# Mutating a nanobody against a PqqD family protein

The target was a PqqD family protein from a Clostridiaceae bacterium.

Target sequence: MRVNQNFVLRKIRDAYIIVPLGEAIKKANGIMVLNETGAYIFEVLQEEKGFEELVSCIMREYEVPLEIAKSDASDFLEELKTFGILMEEE

Starting nanobody, numbered sequentially: QVQLVEYGGGSVQAGGYLRLSCVASGSDPELKRMGWYRQAPGKERELVASISRSGMMFYADSVKGRFTISRDNAKNTVYLQMNSLKPEDTAVYYCAAKDSSDDDEEYWGQGTQVTVSS

Modelled complex:
Amino acid sequence: MRVNQNFVLRKIRDAYIIVPLGEAIKKANGIMVLNETGAYIFEVLQEEKGFEELVSCIMREYEVPLEIAKSDASDFLEELKTFGILMEEE
Amino acid sequence: QVQLVEYGGGSVQAGGYLRLSCVASGSDPELKRMGWYRQAPGKERELVASISRSGMMFYADSVKGRFTISRDNAKNTVYLQMNSLKPEDTAVYYCAAKDSSDDDEEYWGQGTQVTVSS
């Protein structure tokens, strides 16, 4: 799993915003606003990661139980898939 | 097993504001995403804003900068603060929530009418 390179993260004032680039601008129908945790996950996914690897990153960074980290990762990935921001390998 | 009820719809003049709320009830729901969709007469239902359990938000281009979504997980409630309302915001607004795994786990409210007069 990896973020599509046609999307970048920008911090604007107190918000983290996912900004579409190139062809993604024409397909964009909205903006995604992230909290600090979401921004962290987005940055981690600049490189290819498996789901369990992503969960481990979250657990280490935030010192949360496995179940919480899995839920947060799953929620975030699902949002990225819905908005076409996530690239998945088979 | 999860029921969603919208509150706060109504009629306002252009430039006005409304706050919608949506309360989820039923069994202890593990609601992941909650959000607001709207449907104007003769148009397809469109996503307006959504928020994950962890606070990741989405806003459609048509409402960005004017609408704010927020969520109170302790109350299983999602809110939509609608500012600088325009006549094109007139629609039935639906609360929606996704419970967990697959497509069949989506829940929808009955909708609340928002009417913005010029």

All structures and binding outcomes here were computed, and none was tested by experiment.

## 1. R33L/F58T/S100I

R33L/F58T/S100I versus the parent, here the starting nanobody: predicted binding was much weaker. In the parent, binder Arg33 formed a salt bridge with target Glu79, Phe58 lay against target Gly30 and Phe83, and Ser100 made no stable contact. The variant could not be placed reliably. Losing the charge, the aromatic ring or both may have been responsible.

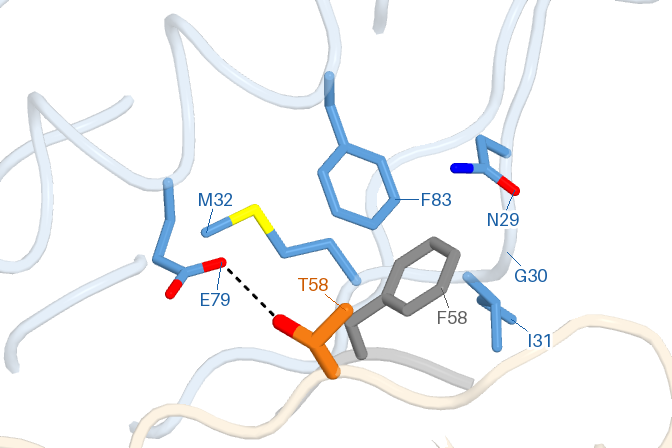
F58T near target Gly30 and Phe83, with the old side chain gray, the new one orange and target residues blue. Only one of the repeated predictions is pictured each time, with dashes for its possible hydrogen bonds; some don't hold up in repeat predictions, and the text doesn't count them.

## 2. K32L/S52A/M56V

With K32L/S52A/M56V, the nanobody was predicted to bind more tightly. Binder Leu32 and Ala52 met target Asp75 and Glu79, respectively, where their predecessors had no lasting contact. In CDR2, Val56 kept methionine's contacts with target Leu34, Phe76 and Glu79 but lost Met32. A compact hydrophobic residue seemed to suit this patch, although no mutation could be credited alone. This variant became the parent.

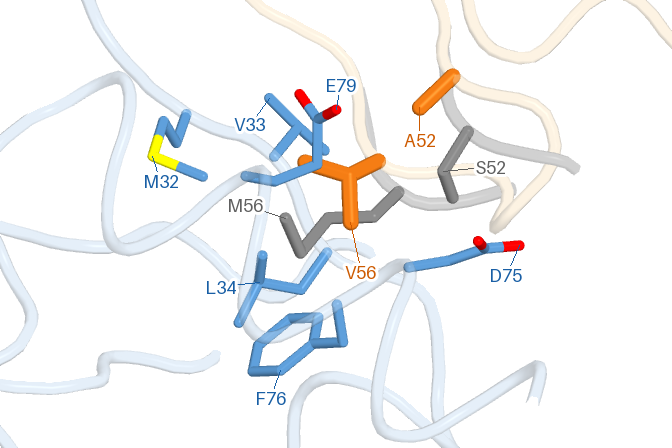
M56V and S52A near target Leu34, Phe76 and Glu79.

## 3. Y59H

As for Y59H, the binder ended up with much worse predicted binding. Histidine preserved the backbone hydrogen bond to target Ile31 but lost tyrosine's packing against Ile31 and Val33. Binder Val56 regained target Met32, evidently without compensating. The smaller, more polar ring probably covered the hydrophobic strand poorly.

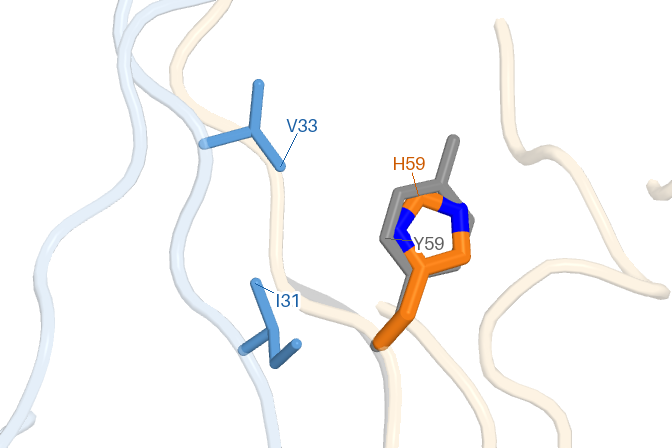
Y59H beside target Ile31 and Val33.

## 4. R33K/F58S/Y59F

For R33K/F58S/Y59F, expected binding was far weaker than the parent's, and no reliable complex emerged. Lysine kept the charge that had paired with target Glu79, and Phe59 kept a ring. Serine, however, removed the ring that had rested on target Asn29, Gly30 and Phe83, making it a plausible but unproven cause.

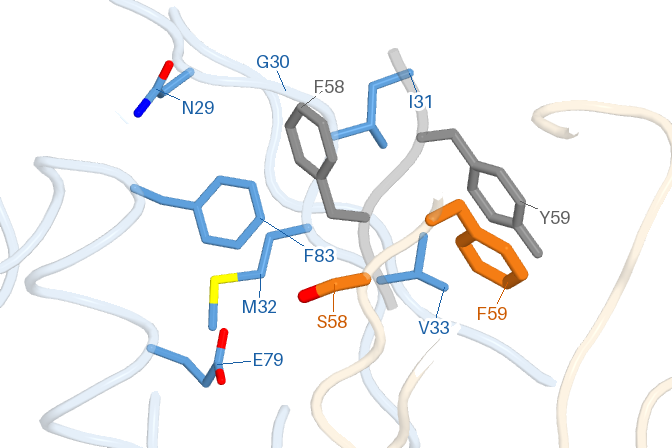
F58S and Y59F near target Gly30, Ile31, Val33 and Phe83.

## 5. G55P/V56D/Y59F

G55P/V56D/Y59F against the parent: much weaker in the prediction. Binder Asp56 touched target Met32 and Leu34 but lost Phe76 and brought a negative charge close to Glu79, which probably repelled it. Pro55 only grazed target Asn35, and binder Ser54 lost its hydrogen bond to that residue. Phe59 kept its backbone bond to target Ile31 but no longer packed against it.

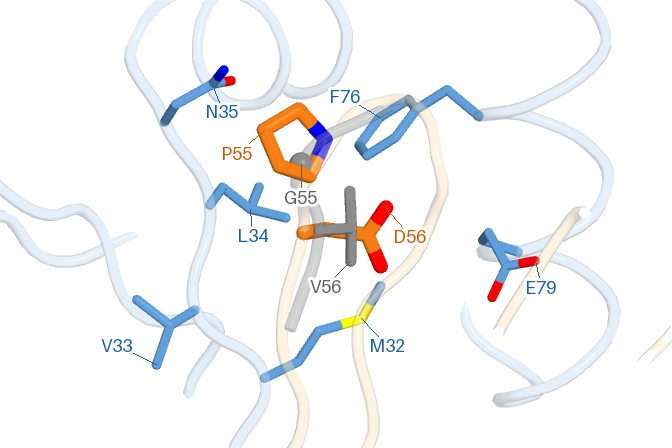
V56D and G55P near target Leu34, Asn35, Phe76 and Glu79.

## 6. V56G

With V56G, the nanobody was modelled as binding far more loosely, in no dependable orientation. Glycine removed the side chain that had nestled against target Leu34, Phe76 and Glu79, and may also have loosened the loop. This single mutation suggested that position 56 needed some hydrophobic bulk.

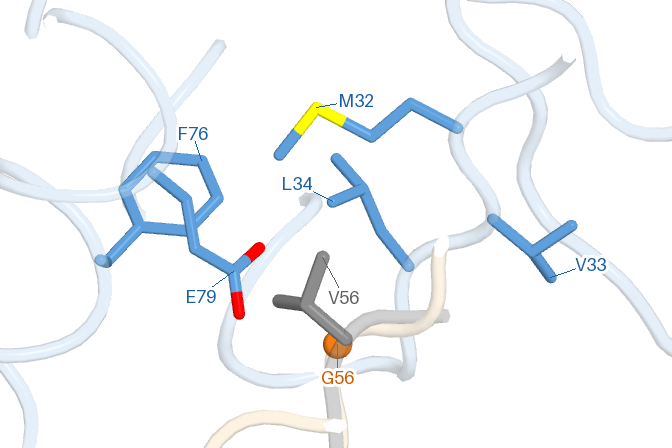
V56G beside target Leu34, Phe76 and Glu79.

## 7. G55R

As for G55R, predicted binding ended up about as before. Like glycine, arginine only brushed target Val33 and Asn35, so the position apparently had room for a long side chain but little use for it. Binder Lys98 gained a salt bridge to target Glu78 without evident benefit. The parent was retained.

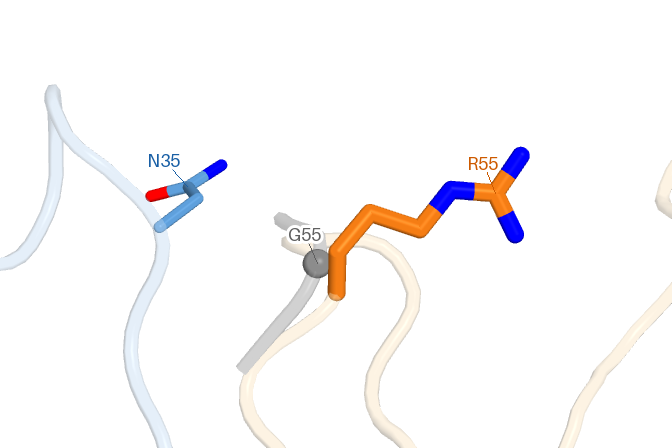
G55R near target Asn35.

## 8. M57N/F58W/Y59D

For M57N/F58W/Y59D, expected binding fell far below the parent's, and the placement was uncertain. Binder Met57 and Tyr59 had paired through their backbones with target Val33 and Ile31 while covering those side chains. Polar replacements probably suited that surface badly, and tryptophan may have crowded target Gly30 and Phe83.

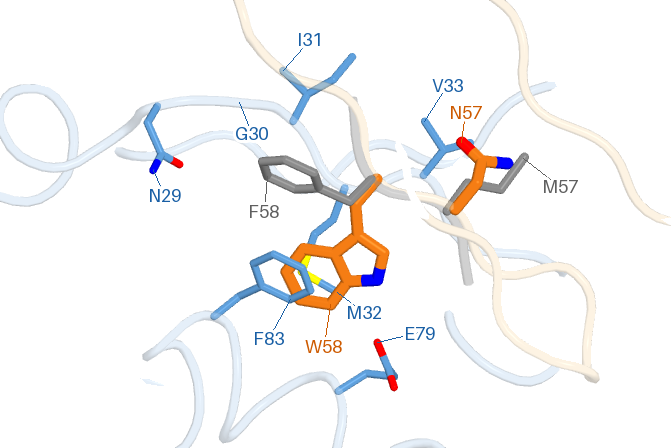
F58W and M57N, laid onto the parent's pose, near target Gly30, Val33 and Phe83.

## 9. L32P/R33K/M57L

L32P/R33K/M57L versus the parent: roughly equivalent predicted binding. Binder Lys33 maintained the salt bridge to target Glu79, and Leu57 kept both the backbone bond and the packing with target Val33. Pro32 gave up the contact with target Asp75. The conservative mutations seemed to preserve what mattered, but the parent stayed.

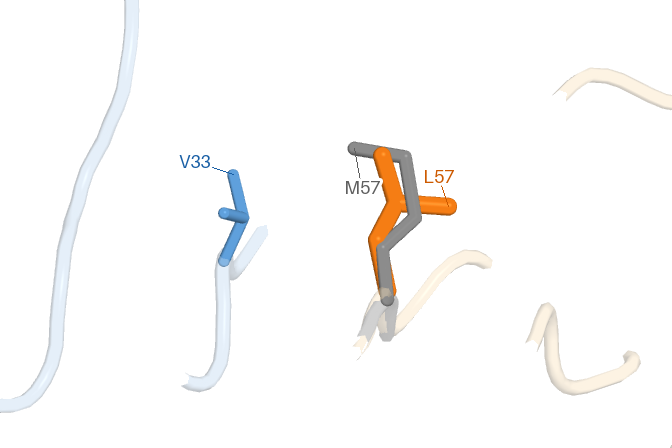
M57L beside target Val33.

## 10. R53K/S54K/Y59D

With R53K/S54K/Y59D, predicted binding was far looser, with no trustworthy arrangement of the complex. In the parent, binder Arg53 formed a salt bridge with target Asp75, and Ser54 made a backbone hydrogen bond to target Asn35. Lysines could in principle keep both, so suspicion fell on Asp59, a charge replacing the ring over target Ile31 and Val33.

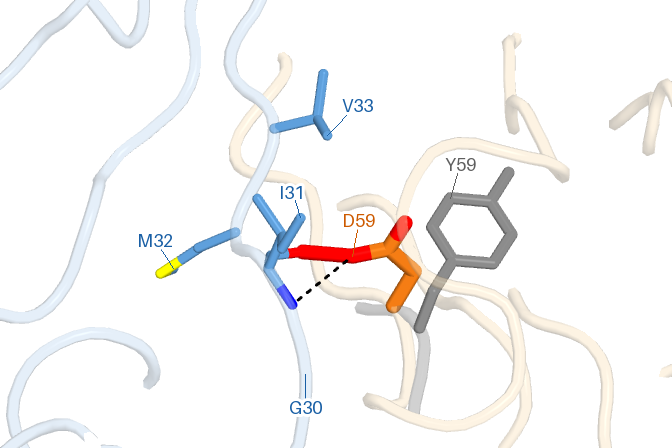
Y59D near target Ile31 and Val33.

## 11. L32H/S54Y/F58L

As for L32H/S54Y/F58L, the binder ended up much worse in predicted binding and could not be positioned with confidence. Histidine replaced the leucine touching target Asp75, tyrosine added bulk near target Asn35, and Leu58 removed the ring against target Phe83. Crowding or lost aromatic packing could each explain the result.

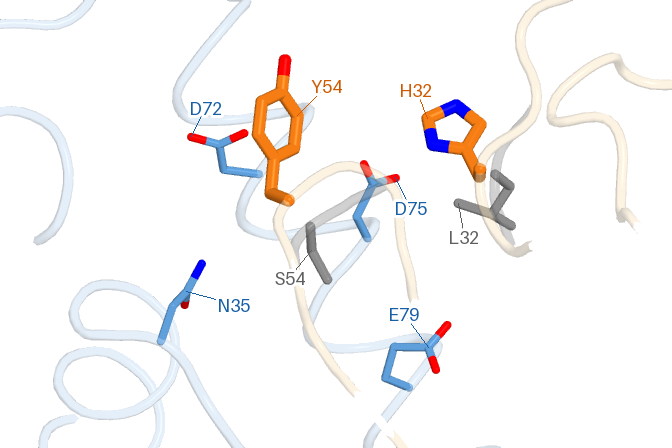
S54Y and L32H, laid onto the parent's pose, near target Asn35 and Asp75.

## 12. L32W/R33W/G55A

For L32W/R33W/G55A, expected binding was far weaker than the parent's, and the model found no convincing complex. Adjacent tryptophans in CDR1 replaced the residues contacting target Asp75 and Glu79, removing a positive charge opposite an acidic helix. Ala55 seemed a less likely cause, since arginine had been tolerated there.

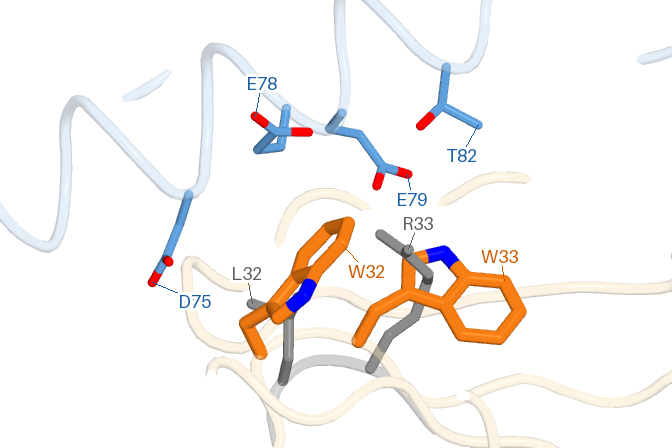
L32W and R33W near target Asp75, Glu78, Glu79 and Thr82.

## 13. M57I

M57I against the parent: stronger predicted binding. Isoleucine kept the backbone bond to target Val33 but lost methionine's packing there. Elsewhere, binder Arg33 gained a hydrogen bond to target Thr82, and Ser54 came against target Asp75. Beta-branched residues favor extended backbones, so isoleucine may have steadied the strand pairing. This variant became the parent.

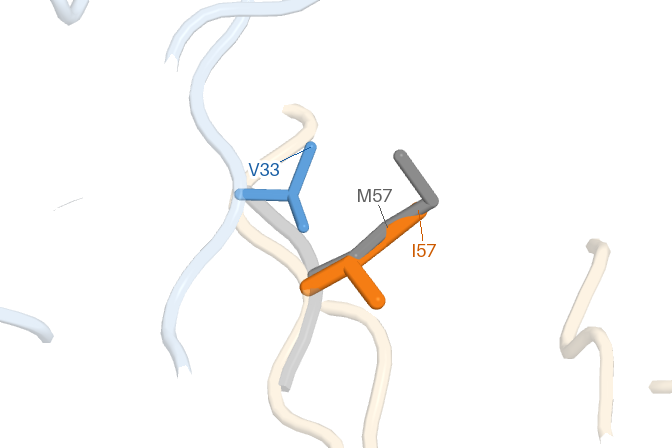
M57I beside target Val33.

## 14. L31F/D99L/E105K

With L31F/D99L/E105K, the nanobody was predicted to bind more tightly. None of these CDR1 and CDR3 positions touched the target consistently, before or after, although binder Ser101 newly met target Glu78. Reduced negative charge may have helped near the acidic helix, but the contacts did not establish a cause. All three mutations were carried forward.

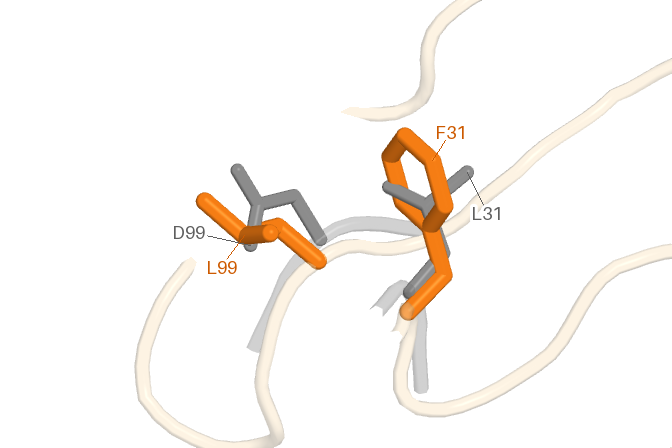
L31F and D99L, with no target residue close enough to draw.

## 15. P29L/E30R/D103S

As for P29L/E30R/D103S, predicted binding ended up much worse. Neither the old nor the new residues made lasting target contacts. However, binder Arg33 lost target Thr82 and Val56 lost Glu79, while Ser54 gained hydrogen bonding to Asp75 and Val56 reached Met32. Removing proline may have reshaped CDR1. Making the binder less negative was evidently no general remedy.

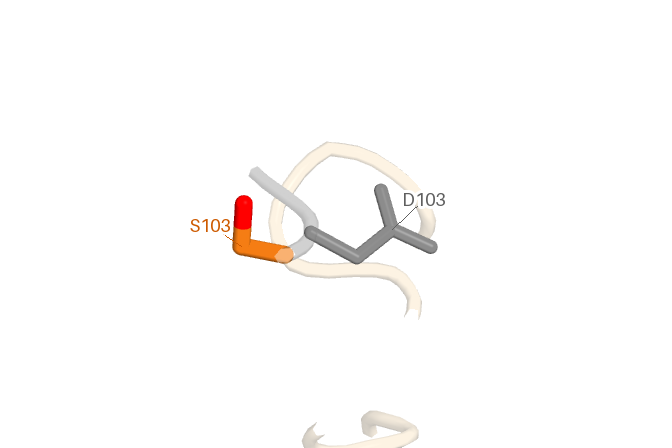
D103S, with no target residue close enough to draw.

## 16. D102E

For D102E, expected binding was on par with the parent's. This CDR3 mutation lengthened the side chain and kept its charge, and neither residue engaged the target consistently. The parent was retained.

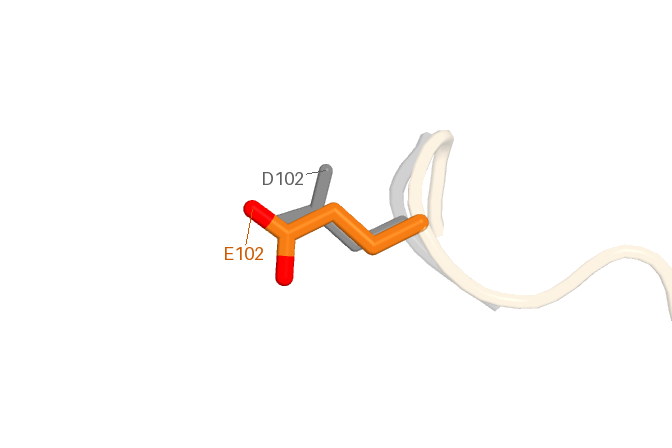
D102E, with no target residue close enough to draw.

## 17. G55N/F58L/Y59D

G55N/F58L/Y59D versus the parent: much weaker predicted binding, with no dependable placement. Binder Gly55 had only skimmed the target, whereas Phe58 had covered target Asn29, Gly30 and Phe83, and Tyr59 had covered Ile31. Losing these neighboring rings was the likelier explanation.

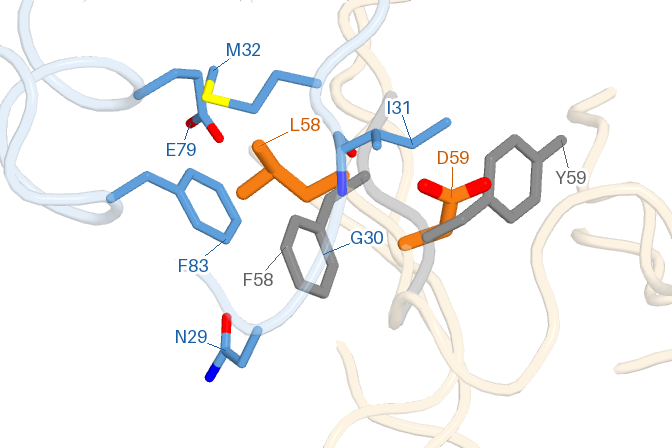
F58L and Y59D, laid onto the parent's pose, near target Gly30, Ile31 and Phe83.

## What the predictions favored

The best design was variant 14, carrying L31F/K32L/S52A/M56V/M57I/D99L/E105K. Its interface was modelled with confidence, and its predicted binding was far better than the starting nanobody's.

Final sequence: QVQLVEYGGGSVQAGGYLRLSCVASGSDPEFLRMGWYRQAPGKERELVASIARSGVIFYADSVKGRFTISRDNAKNTVYLQMNSLKPEDTAVYYCAAKLSSDDDKEYWGQGTQVTVSS

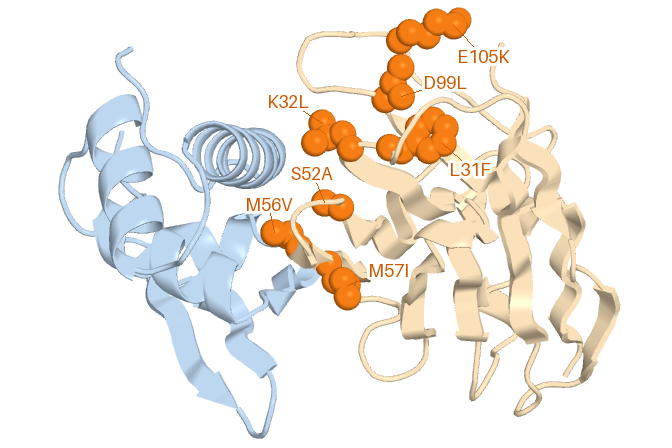
The final complex, with the target pale blue, the binder pale orange and the mutated side chains as orange spheres.

The predictions favored an interface centered on CDR2, with the backbones of binder residues 57 and 59 paired to target Val33 and Ile31. Isoleucine was preferred at 57, tyrosine at 59, and a hydrophobic residue such as valine at 56, against target Leu34 and Phe76. Phe58 lay against target Gly30 and Phe83; every variant replacing it fared badly, though each carried other mutations. Framework residues extended this surface, with binder Leu47 meeting target Phe83, Asp61 meeting Asn29 and Gly30, and Lys64 meeting Ile31.

Opposite the acidic helix, the predictions favored positive charges: binder Arg33, or possibly lysine, for target Glu79, and Arg53 for Asp75. Small residues fitted alongside, with binder Ala52 against target Glu79 and Ser54 bonded to Asn35.

The choices to avoid were glycine at binder position 56 and histidine at 59. Evidence from combined mutations also argued against aspartate at either position, loss of the charge at 33 or the ring at 58, and changing positions 29, 30 and 103 together, even though they lay outside the interface.